The starting design is a 92-residue minibinder aimed at a DUF4265 domain-containing protein from Cellulomonas. All structures and binding outcomes described here are computed, not measured.

Target: MPALHAYFPTDPDRDQEWAFESVRSTLAGADVTFDTKVNPFTRQANLKVAVDREYGQFHLTVSFEQGTAVDADLRTIADGLGAGFSRIRVLYGPDPDDDHTDVVVEVMDLFESFGPVLVYGADAERVFVDTLS

Starting design: NNYIEERTLTITVDGKQYEADAKLDLETLEPDYEANVEPIGDHEISDSFAKALGKAAAAVYAEIASLIIRKGKSKTYTLEFDGKTYEVTIKR

The binder lies across the target's strands and neighbouring loops. From its first helix, E63 hydrogen-bonds to target N39 and N46, while A56 and A59 join binder F81 around target F41. Binder L29 nestles against target H59, L60, L91 and Y92, and binder S66 hydrogen-bonds to target H5 and R89. Salt bridges link binder E30, K75 and R92 to target K48, D73 and E125, respectively. This design is the first running best, and each variant builds on the running best of the moment.

L79->M leaves the binder's predicted hold on the target about as it was. Methionine rests against target F41, which leucine only grazed, but binder F81 loses its contact there and two polar links disappear elsewhere. Gain and loss may cancel, and the change is not kept.

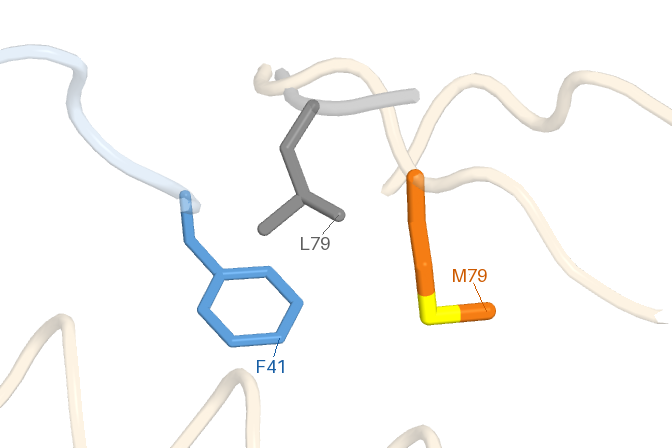
L79->M beside target F41, with the old side chain gray, the new one orange and target residues blue. Here and below, any dashes link polar atoms that lie close in one sampled model; the text follows the consensus of the predictions, so the two can differ.

Given A65->E + I69->R, the binder is modelled to bind less readily. The new glutamate finds no lasting partner. Arginine hydrogen-bonds to the backbone of target T76 but gives up isoleucine's contacts with target D73, I77 and Y120, plausibly a poor trade.

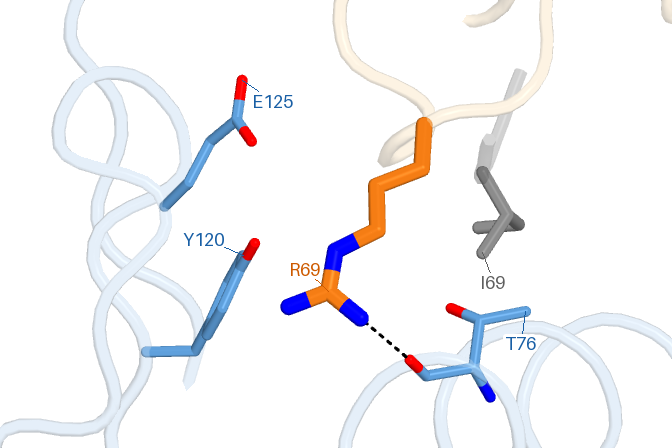
I69->R with target T76, Y120 and E125.

With E5->Q + E63->Y, the binder is expected to bind far less tightly. No reliable bound arrangement emerges, so there are no new contacts to read. Binder E5 only brushed target M1, whereas E63 held several hydrogen bonds, making its replacement the likelier cause.

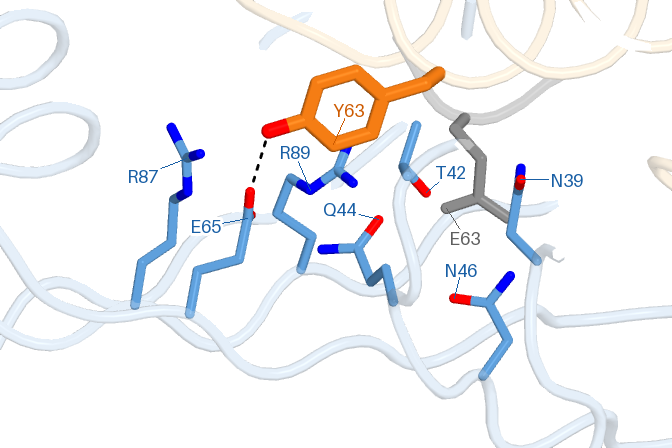
E63->Y with target N39, T42, Q44, N46 and R89.

Predicted binding after L29->E + E30->Q is greatly reduced, and again the binder cannot be placed with confidence. The pair puts a charge where leucine lay against target L91 and Y92, and removes the charge that paired with target K48. Either could be costly.

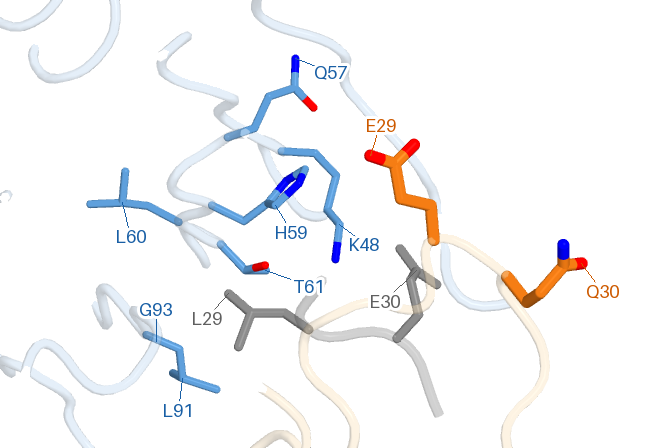
L29->E + E30->Q with target K48, H59, T61 and L91.

E63->W + A65->K probably impairs binding severely. The position of the binder is too uncertain to assign contacts. Binder A65 hardly met the target, so suspicion falls on tryptophan, which is bulky and cannot accept hydrogen bonds as glutamate does.

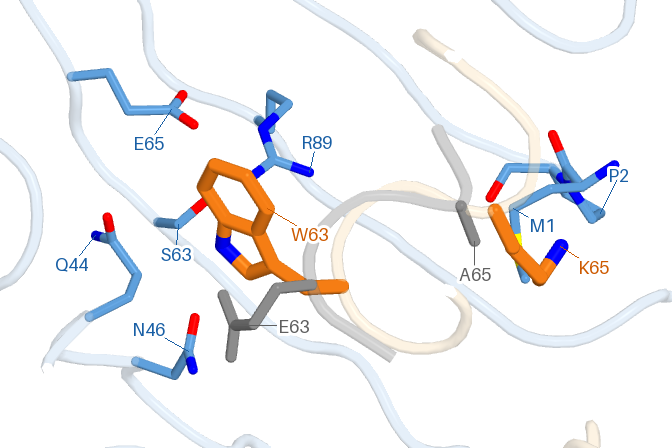
E63->W + A65->K with target M1, Q44, N46 and R89.

A62->M makes the computed hold on the target tighter. Alanine scarcely reached target L91, while the longer, flexible methionine settles against target T61, perhaps filling a gap beside the binder's helix. This variant becomes the running best.

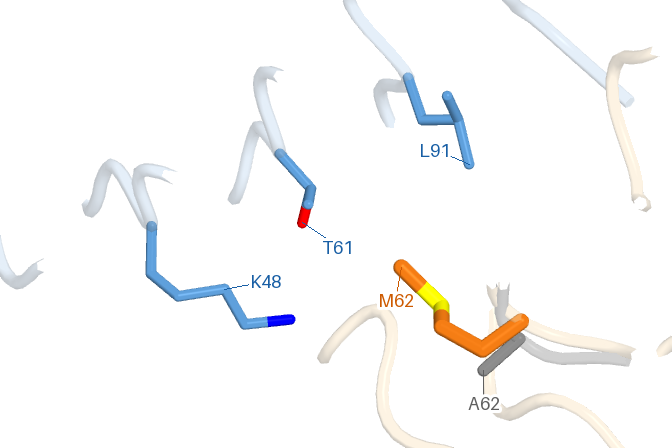
A62->M with target K48, T61 and L91.

Carrying R92->N, the binder is predicted to bind less readily. Arginine formed a salt bridge with target E125, and the shorter, neutral asparagine makes no stable contact. Binder I68 also slips off target D73. Because the change stands alone, it suggests that this charge pair is useful.

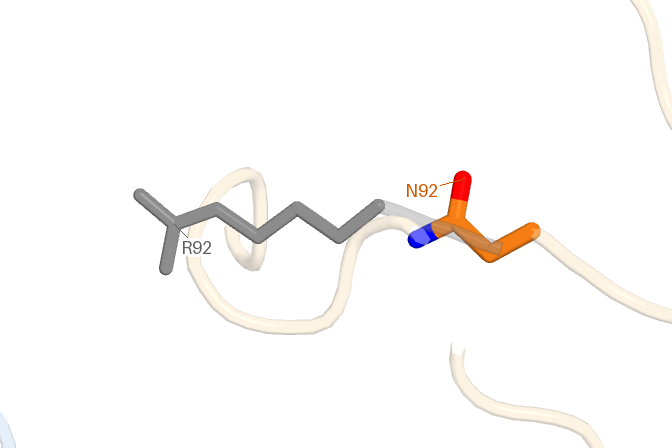
R92->N, with no target residue near enough to draw.

With S66->D + I68->T + L79->M, the binder is expected to bind more tightly. Aspartate turns serine's hydrogen bond with target R89 into a salt bridge, still bonds to target H5, and reaches target M1 and A3. Threonine gives up isoleucine's packing against target D73, I77 and Y120, while methionine meets target F41. The new charge pair is an appealing explanation, though it is not tested alone. All three changes are carried forward.

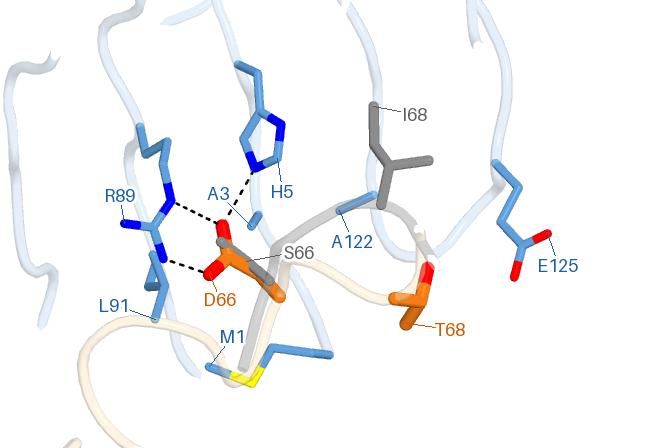
S66->D + I68->T with target M1, A3, H5, R89 and E125.

Modelled binding after E30->Y + I69->E + R70->Y is sharply reduced. Binder Y30 gains contacts around target H59 and Y92, but the salt bridges to target K48 and D73 vanish, and binder E69 brings a negative charge up to that same aspartate. The binder shifts, and its L29 loses the backbone hydrogen bond to target K48. New contacts need not repay what they displace.

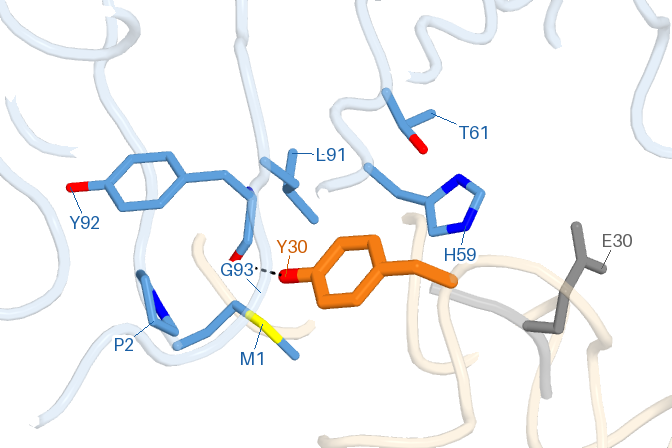
E30->Y with target H59, L91, Y92 and G93.

A56->V + E63->D is predicted to impair binding. Valine still touches target F41, and aspartate keeps glutamate's partners while adding a hydrogen bond to target T42, so the local contacts do not explain the result. Elsewhere, binder L29 leaves target L91 and binder R70 loses its salt bridge, possibly as the binder adjusts to the shorter acid.

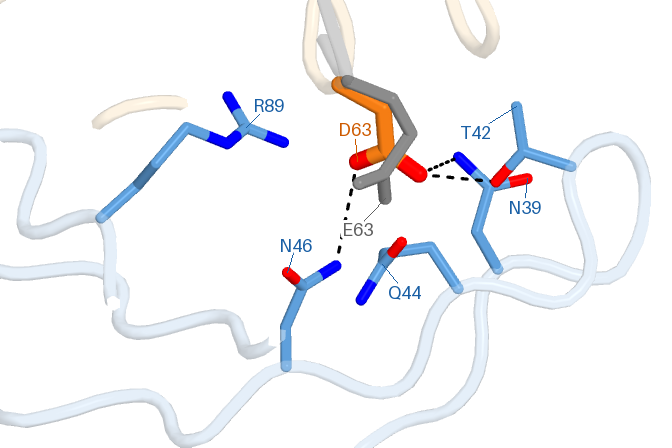
E63->D with target N39, T42, Q44, N46 and R89.

L29->M leaves the predicted hold much looser. Methionine keeps the backbone hydrogen bond to target K48 and most of leucine's neighbours, exchanging target L60 for target M1. So modest a difference does not account for so large a drop, though side-chain shape may matter here.

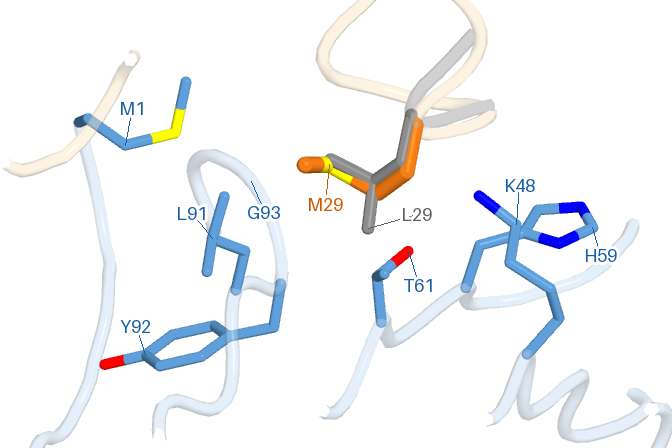
L29->M with target M1, K48, H59, L91 and Y92.

After T78->F + M79->Y, the binder is computed to bind more readily. Phenylalanine has no persistent contact, but tyrosine touches target T42 as well as F41. Binder F81 and Y86 also close in on target F41, suggesting a favorable aromatic cluster, and binder K75 replaces R70 in the salt bridge to target D73. Both changes enter the running best.

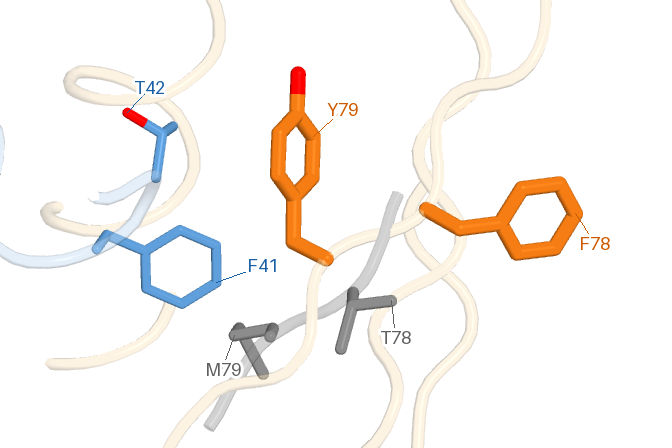
T78->F + M79->Y with target F41 and T42.

With L24->E + L26->R + L67->M, the binder is expected to bind much less tightly. Glutamate gains contact with target M1 as arginine loses it, and methionine adds target R87 to the existing contact with R89. These small shifts explain little, although replacing two leucines with charges near the nonpolar target M1 may be costly.

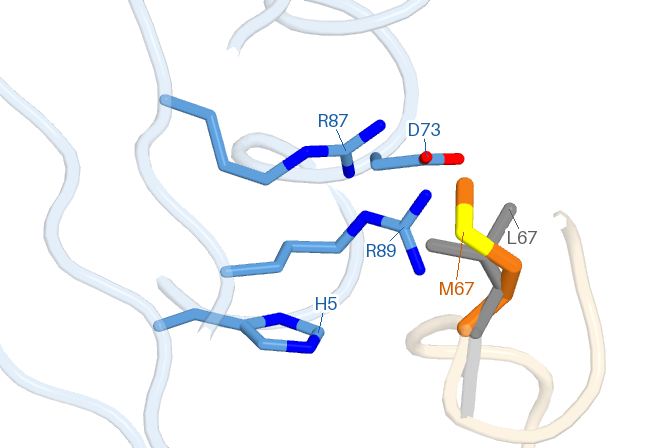
L67->M with target H5, D73, R87 and R89.

Computed binding after E63->D + D66->S + Y79->L falls steeply. Binder D63 pairs with target R89, but lacks the hydrogen bonds to target N39 and N46 and sits near the like-charged target E65. Serine forfeits the salt bridge from position 66, and leucine loses tyrosine's contact with target T42. The damage may be shared among the three.

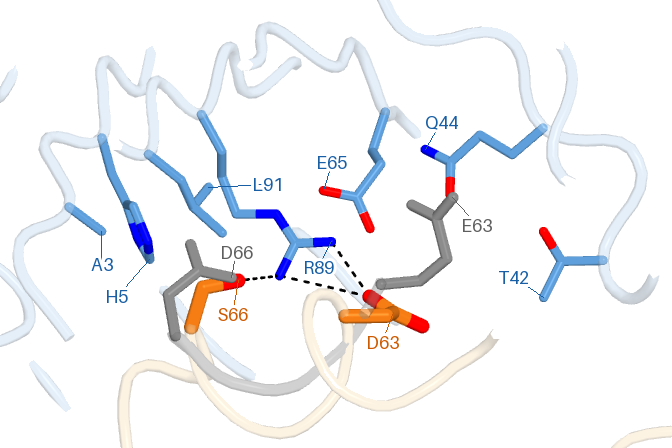
E63->D + D66->S with target H5, Q44, E65 and R89.

E63->D + D66->F probably weakens binding greatly. Here binder D63 retains the hydrogen bonds to target N39 and N46, while phenylalanine touches target A3 and L91 but cannot pair with R89. The drop exceeds that of A56->V + E63->D, hinting that the acid at 66 matters, although the two variants have different backgrounds.

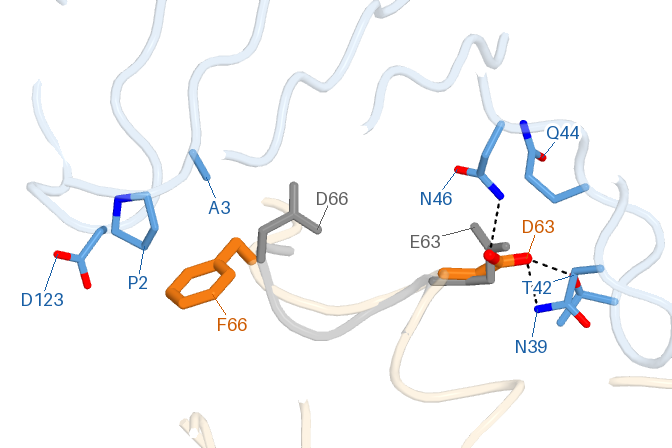
E63->D + D66->F with target A3, N39, T42 and N46.

M62->A leaves the modelled hold essentially unchanged. By now methionine only skims target N39, N46, K48 and L91, and alanine just grazes L91. The earlier benefit seems to have faded as the surrounding interface changed. The running best retains M62.

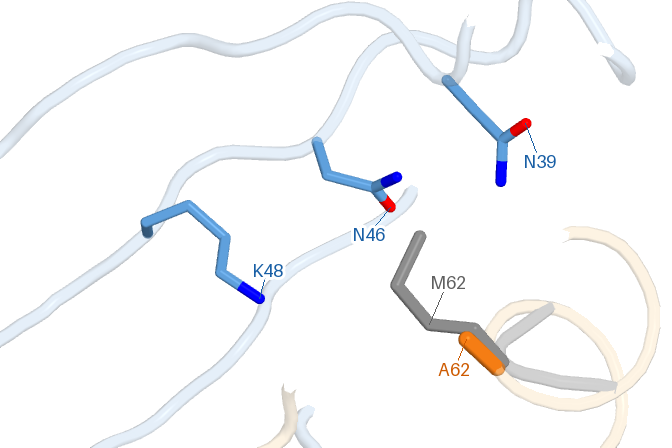
M62->A with target N39, N46 and K48.

Bearing L29->Q + A56->L, the binder is predicted to bind more readily. Glutamine preserves leucine's contacts and adds hydrogen bonds to the backbone of target H59 and T61 and to the T61 side chain. Its neutral amide can both donate and accept hydrogen bonds, which may set it apart from leucine, methionine and glutamate. Binder L56 stays against target F41, where binder K55 arrives and V60, Y79 and Y86 withdraw, and binder T28 gains a backbone hydrogen bond to target K48. Neither change is tested alone, and both are kept.

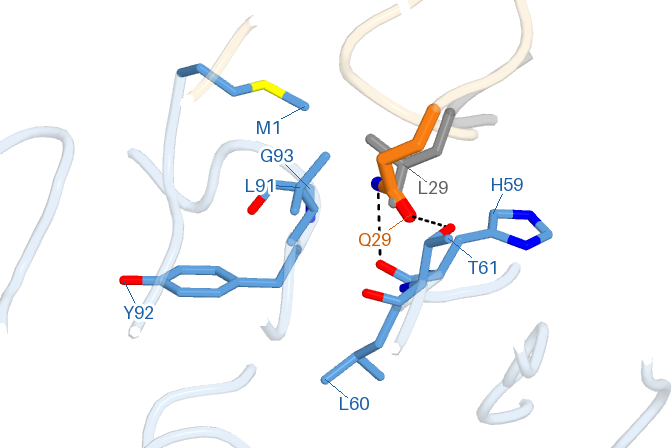
L29->Q with target H59, L60, T61, L91 and Y92.

This last variant is the best overall and is predicted to bind far better than the starting design, with a confidently modelled interface. Relative to the start, it carries L29->Q + A56->L + A62->M + S66->D + I68->T + T78->F + L79->Y.

Final design: NNYIEERTLTITVDGKQYEADAKLDLETQEPDYEANVEPIGDHEISDSFAKALGKLAAAVYMEIADLTIRKGKSKTYFYEFDGKTYEVTIKR

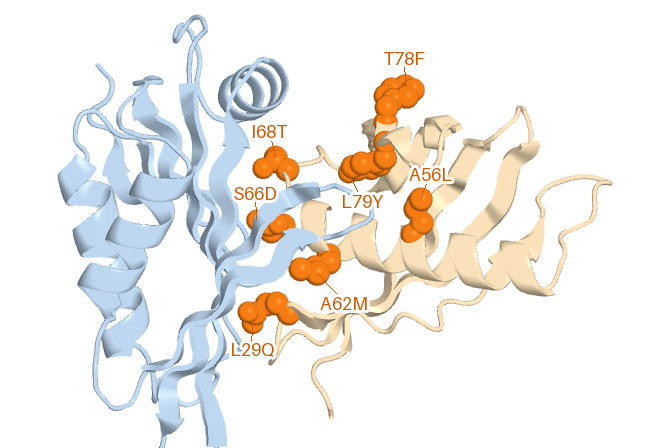
The final complex, with the target pale blue, the binder pale orange and side chains that differ from the start as orange spheres.

The predictions favor a binder anchored at positions 29, 63 and 66. At 29 they point to a neutral side chain that fits against target H59, L60, L91 and Y92, with glutamine also able to hydrogen-bond to target T61. At 63 they favor glutamate facing target N39 and N46: every variant with aspartate or an aromatic there fares worse, though each has other changes too. At 66 they favor aspartate beside target H5 and R89. Supporting contacts come from nonpolar and aromatic side chains at binder 56, 79 and 81 around target F41 and T42, an acid at 30 for target K48, and arginine at 92 for target E125. Binder position 62 ultimately accepts methionine or alanine.

The predictions argue directly against methionine at 29 and asparagine at 92. Less certainly, because the changes come in groups, they discourage charges in place of the binder's nonpolar residues at 24, 26, 29 and 69, and aromatic rings in place of its interface acids.